Designing a minibinder against a Parvularcula phosphatase

The starting design was a 65-residue minibinder directed at a TIGR01244 family phosphatase from Parvularcula. All structures and outcomes here came from computer prediction, and real binding may differ.

Target: MDRPLNGRITVAGQISPDQLPAIKASGHNVLVDSRPDQEVGDDLQSERMRIAAEAAGLTFHYIPMTPGQMPEPSAVADFLAALQGGKVFAYCGGGPRAIVLASFAAAQEGKPIEEILDDARSAGIDLSPARQQLIERGASEG

Starting design: SPEFDKLPAKEKSEEAKRLVLRDPEFFKRLGKMSPAALRAELRRRGFTETQIDYIQIQIILLFMP

The binder lay against the target mainly through its fifth helix, which ran from the target's Pro129 and Gln133, across Met70 and Ile125, to the loop holding Pro67 and Gly68. The binder's Lys17 reached that loop from the second helix, and its Met64 rested on the target's Pro96 and Ile125.

Each variant was built on, and compared with, the best design so far, called the baseline. Swaps are always in the binder, and the residues they contact are the target's.

1. The first variant combined p.Lys17Tyr and p.Gln56Lys. Lys17 had touched Gly68 and hydrogen-bonded to the Pro67 backbone, while Gln56 lay against Pro129. According to the model, the pair greatly decreased binding, and the baseline stood. Both new residues kept the packing, but Tyr17 lacked the hydrogen bond. That loss or the new charge at position 56 may have contributed.

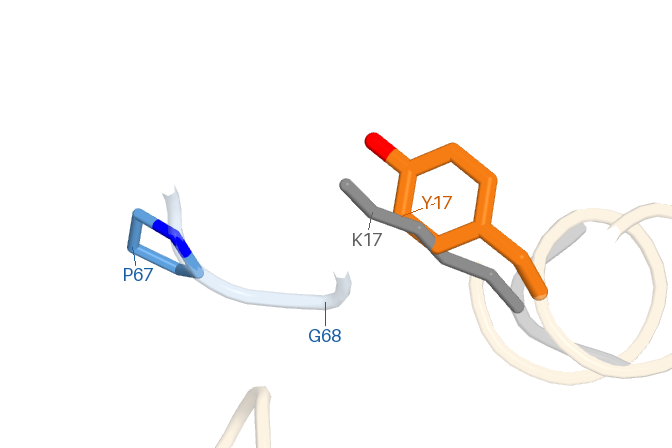
The p.Lys17Tyr swap beside target Pro67 and Gly68, with the old side chain gray, the new one orange and target residues blue. Only one of the repeated predictions is pictured each time, with dashes for its possible hydrogen bonds; the text follows the consensus of the predictions, so the two can differ.

2. Next came p.Ser13Asn and p.Tyr54Phe. Ser13 had only grazed Met70 and Gln133, and Tyr54 had rested on Gln133. This variant was predicted to be the stronger binder and became the baseline. Asn13 packed against Met70 and hydrogen-bonded to Gln133, while Phe54 kept the ring contact. The longer reach of asparagine was a plausible cause, though neither swap was tested alone.

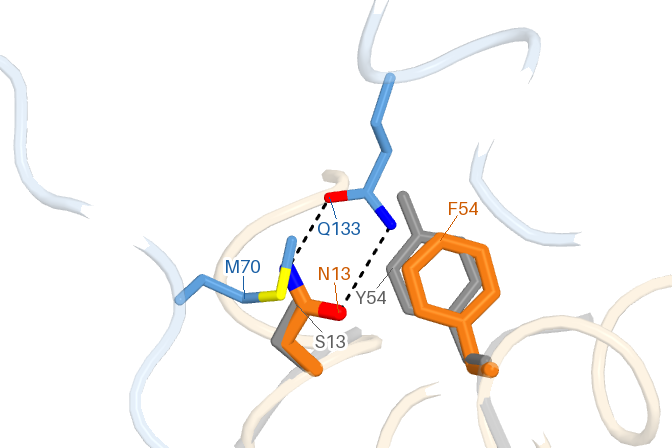
The p.Ser13Asn and p.Tyr54Phe swaps with target Met70 and Gln133.

3. The swaps p.Phe54Asn and p.Ile60Val changed residues lying on Gln133 and Ile125, respectively. Affinity was expected to decrease, so both were dropped. Asn54 scarcely reached Gln133, although Val60 still met Ile125. Both side chains were smaller, and probably buried less surface.

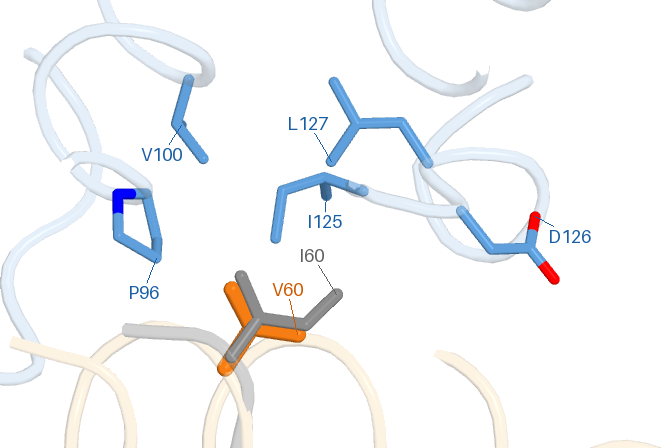
The p.Ile60Val swap among target Pro96, Val100, Ile125 and Leu127.

4. This variant carried p.Asp53Trp and p.Ile60Trp, replacing residues that packed against Pro129 and Ile125. Its complex was predicted to form far less readily, and it was set aside. No reliable binding arrangement emerged. One or both bulky rings may have been too large for the space.

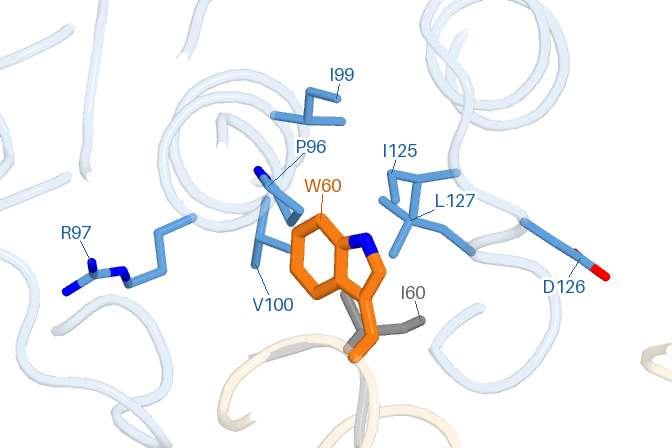
The p.Ile60Trp swap, overlaid on the baseline pose, near target Pro96, Val100 and Ile125.

5. Here p.Asp53Arg accompanied p.Gln58Asn. Asp53 had touched Pro129, and Gln58 had packed on Gly68 and hydrogen-bonded to its backbone. Together the swaps gave a severely compromised predicted affinity and were discarded. Arg53 still met Pro129, but Asn58, one carbon shorter than glutamine, hardly reached Gly68. The binder also lost the hydrogen bonds from Asn13 and Lys17 and the packing of Phe54, suggesting a wider loosening.

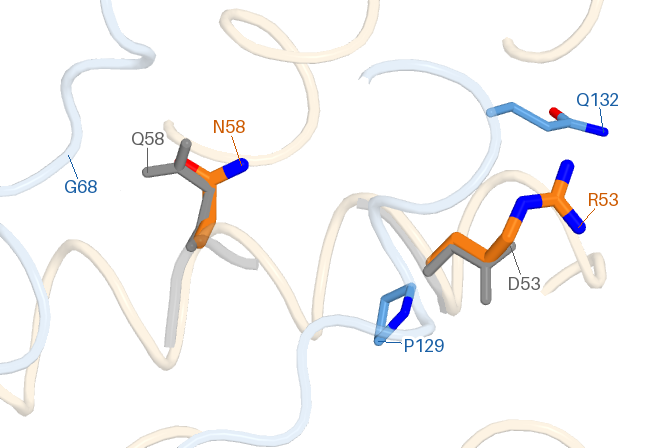
The p.Asp53Arg and p.Gln58Asn swaps with target Gly68, Pro129 and Gln132.

6. The single swap p.Ala9Thr altered a second-helix residue that had only brushed Glu136. With it in place, the modelled binder appeared to outbind the baseline, which it replaced. Thr9 packed against Gln133 and hydrogen-bonded to Glu136, which alanine's methyl group could not do. These gains apparently outweighed the loss of the bond between binder Lys17 and target Pro67.

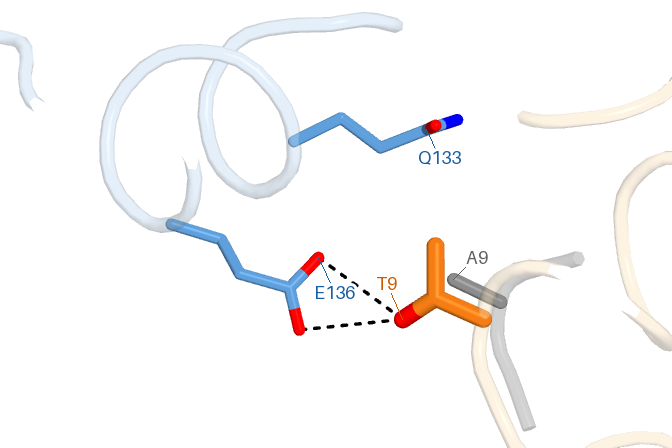
The p.Ala9Thr swap with target Gln133 and Glu136.

7. The next pair was p.Leu61Gln and p.Pro65Thr. Leu61 had packed against Gly68, Met70 and Val100, with a backbone hydrogen bond to Gly68. Pro65 had made backbone bonds to Gly93, Gly94 and Gly95. According to the model, binding decreased, and the baseline stayed. Gln61 gained a bond to the Gln69 backbone but lost Met70, while Thr65 barely met the glycines. A polar amide may have suited the greasy patch poorly, though the terminal change could also have mattered.

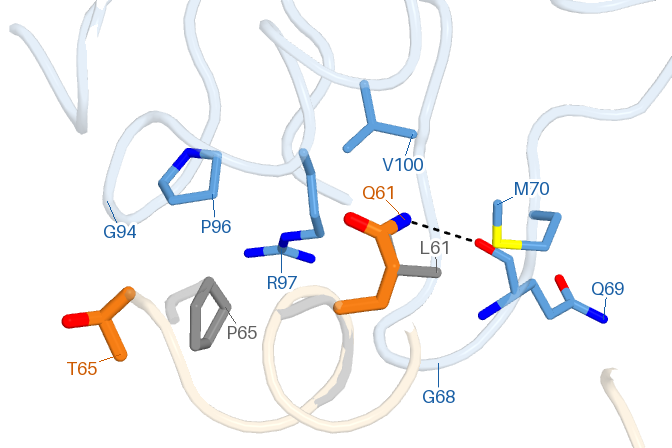
The p.Leu61Gln and p.Pro65Thr swaps near target Gly68, Gln69, Met70, Gly94 and Val100.

8. This variant joined p.Asp53Ser, at the Pro129 contact, to p.Gln58Asn, at the hydrogen bond to Gly68. It was predicted to be a much weaker binder and was not kept. Ser53 retained Pro129, but Asn58 again fell short of Gly68. Binder Ile57 also lost Met70, and Leu62 lost Pro67. The repeat cast suspicion on the short Asn58, although both variants had also removed Asp53.

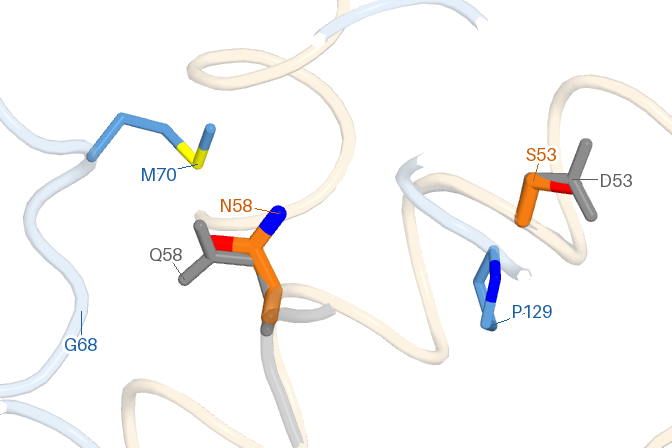
The p.Asp53Ser and p.Gln58Asn swaps with target Gly68, Met70 and Pro129.

9. The lone swap p.Ile60Lys replaced the side chain resting on Ile125. Affinity was expected to fall sharply, and the baseline held. The model could not place this binder with confidence. Burying a charge against a hydrophobic surface is costly, which was the likely problem.

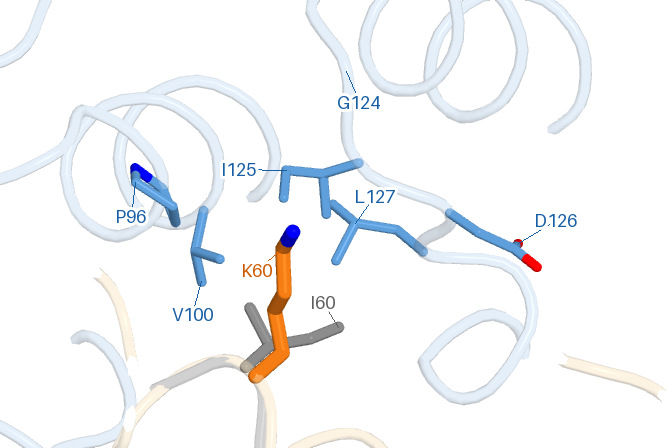
The p.Ile60Lys swap, overlaid on the baseline pose, near target Val100, Ile125 and Leu127.

10. With p.Gln56Glu, the amide lying on Pro129 became an acid of similar shape. The complex was predicted to form far less readily, so Gln56 stayed. The binder adopted a different pose, with Glu56 against Pro67. Together with variant 1, this hinted that charge of either sign was unwelcome here.

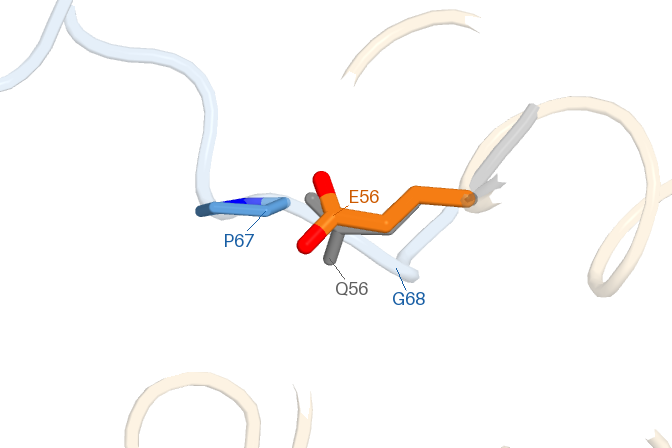
The p.Gln56Glu swap near target Pro67 and Gly68, with the baseline binder overlaid on the variant's pose.

11. The swaps p.Ile57Phe and p.Met64Phe came together. Ile57 had touched Met70, Pro129 and Ala130, and Met64 had touched Pro96 and Ile125. Predicted affinity was badly compromised, and neither was retained. Phe57 traded Ala130 for Ile125 and Leu127, while Phe64 only skimmed Pro96. The binder's second helix changed partners too, with Thr9 losing its bond to Glu136. Accommodating both rings may have displaced the binder.

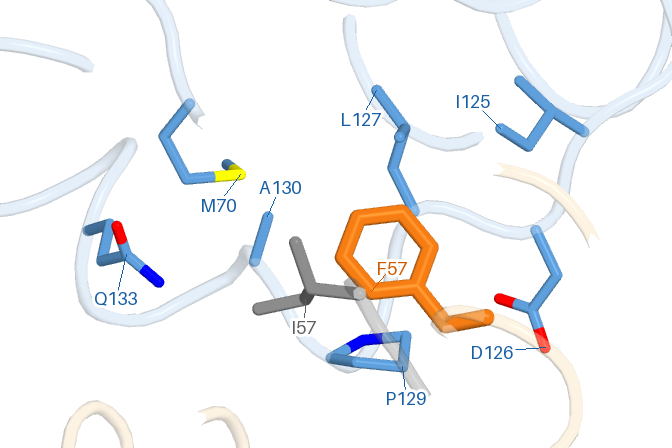
The p.Ile57Phe swap among target Met70, Ile125, Leu127, Pro129 and Ala130.

12. Next were p.Lys17Leu, at a contact with Gly68, and p.Leu61Phe, at the residue spanning Gly68, Met70 and Val100. In the model, this binder fell far below the baseline and was dropped. It had no dependable pose, so contacts could not explain the result. Crowding by Phe61 and loss of the lysine were both possible causes.

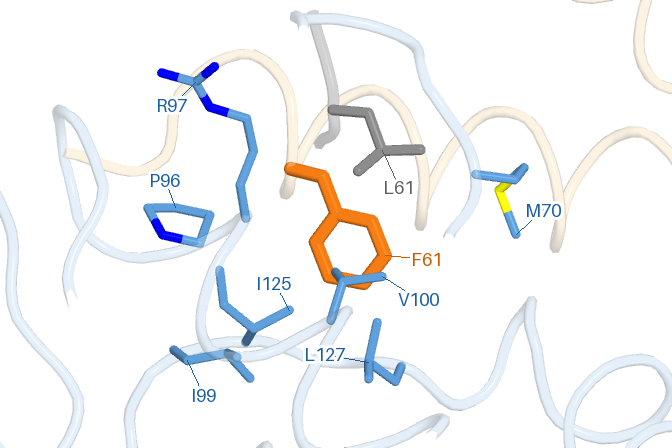
The p.Leu61Phe swap, overlaid on the baseline pose, near target Met70, Pro96 and Val100.

13. The swap p.Ile57Leu moved the branch point of the side chain touching Met70, Pro129 and Ala130. According to the model, binding was essentially unaffected, and the baseline remained. Leu57 kept Met70 and Ala130 but lost Pro129, while binder Thr9 gained packing on Glu136. Hydrophobic character seemed to matter more than exact shape.

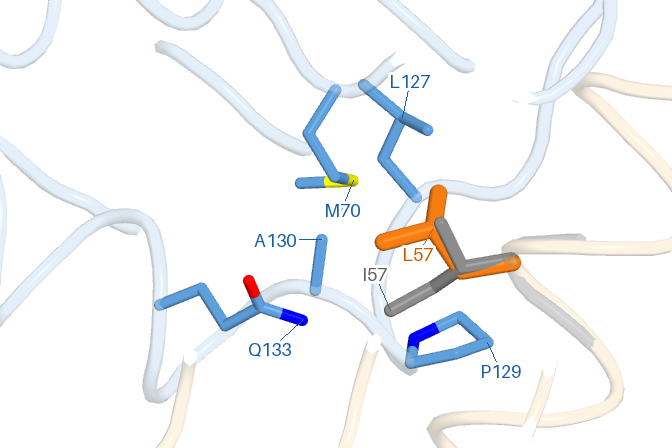
The p.Ile57Leu swap with target Met70, Pro129 and Ala130.

14. Here p.Asp5Glu, at a first-helix position with no steady target contact, accompanied p.Ile57Phe, again at the Met70, Pro129 and Ala130 site. The variant was predicted to bind about equally well and was not adopted. Glu5 made no lasting contact, while Phe57 met Met70, Val100, Phe104, Ala130 and Gln133. Binder Gln58 lost its Gly68 bond and Leu62 lost Pro67, perhaps offsetting the gains. Since Phe57 could be tolerated, variant 11 more likely suffered from Phe64 or the combination.

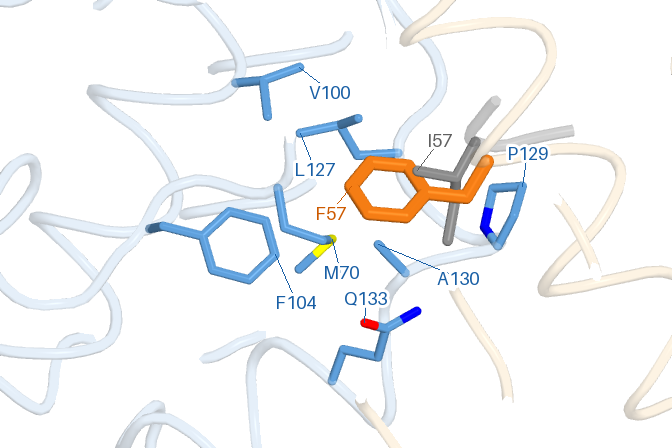
The p.Ile57Phe swap among target Met70, Val100, Phe104, Ala130 and Gln133.

15. This variant paired p.Gln58Met with p.Met64Glu. Gln58 had hydrogen-bonded to the Gly68 backbone, and Met64 had lain on Pro96 and Ile125. Affinity was expected to increase, and the variant became the baseline. Met58 packed against Gly68 and Met70, suggesting that reach mattered more there than a hydrogen bond. Glu64 formed a salt bridge with Arg97 and hydrogen bonds to the backbone of Gly94, Gly95 and Arg97. Binder Pro35 also gained contact with Asp126. Such glycine-rich phosphatase loops typically cradle phosphate, so a carboxylate plausibly suited this one, though neither swap was isolated.

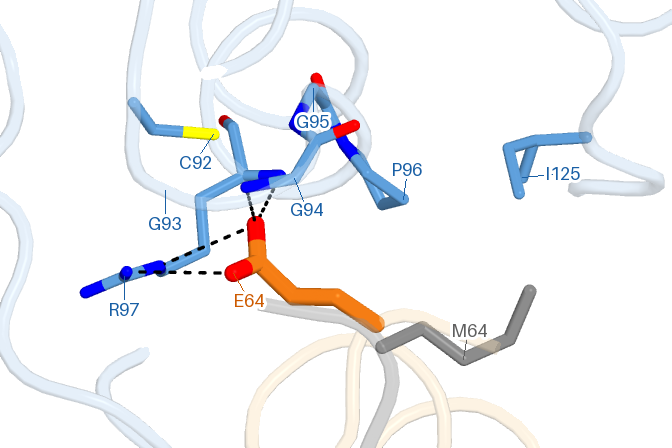
The p.Met64Glu swap with target Gly94, Gly95, Pro96 and Arg97.

16. The swaps p.Lys17Leu and p.Asp53Trp altered the contacts with Gly68 and Pro129, respectively. The complex was predicted to form much less readily, and the baseline stood. No trustworthy pose was found. Each swap had appeared in an earlier variant with the same result, but neither had been tried alone, so the cause stayed unresolved.

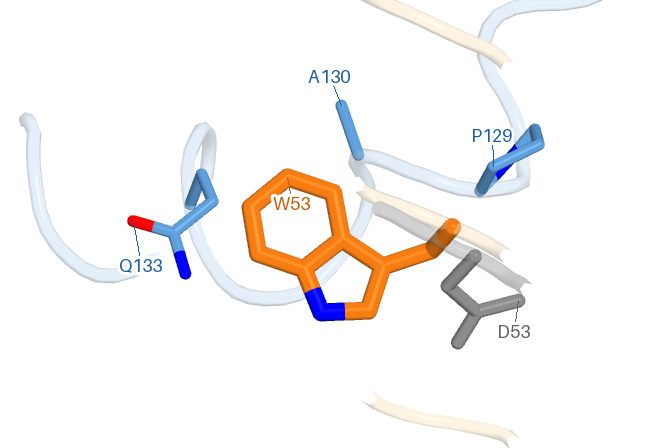
The p.Asp53Trp swap near target Pro129, Ala130 and Gln133.

17. In this variant p.Met58Tyr joined p.Pro65Gly. Met58 had packed against Gly68 and Met70, while Pro65 by then only grazed Pro96. The pair compromised predicted affinity and was not kept. Tyr58 retained both partners, and the Gly65 backbone bonded to Gly93, Gly94 and Arg97. However, binder Glu64 lost its bond to Gly94, Asn13 lost Met70 and Pro35 lost Asp126. Those losses, or a more flexible terminus, may have outweighed the new bonds.

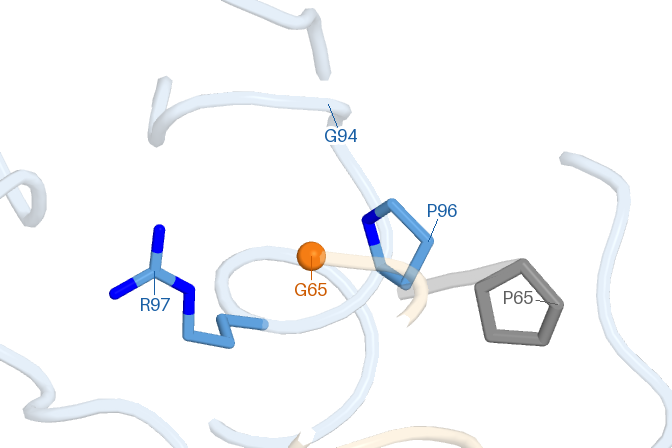
The p.Pro65Gly swap near target Gly94, Pro96 and Arg97, with the baseline binder overlaid on the variant's pose.

The best design overall was variant 15, carrying p.Ala9Thr, p.Ser13Asn, p.Tyr54Phe, p.Gln58Met and p.Met64Glu. It had a confidently modelled interface and was predicted to bind far better than the start.

Final design: SPEFDKLPTKEKNEEAKRLVLRDPEFFKRLGKMSPAALRAELRRRGFTETQIDFIQIMIILLFEP

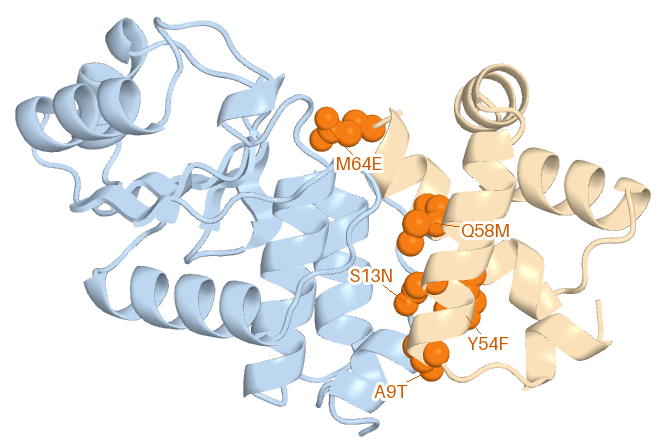
The whole final complex, with the target pale blue, the binder pale orange and side chains differing from the start as orange spheres.

The predictions favored a hydrophobic fifth-helix face on the binder: isoleucine or leucine at 57, methionine at 58, isoleucine at 60 and leucine at 61, covering the target's Gly68, Met70, Val100 and Ile125. Around it, they favored an aromatic ring at binder position 54, small polar residues at 9 and 13 bonding to the target's Glu136 and Gln133, and glutamate at 64 facing the target's Arg97 and glycine-rich loop.

The clearest things to avoid in the binder were lysine at 60 and glutamate at 56, each predicted to weaken binding greatly by itself. Evidence from paired swaps also argued, less firmly, against asparagine at 58, bulky rings at 53, 60, 61 and 64, and replacing Lys17 or Pro65.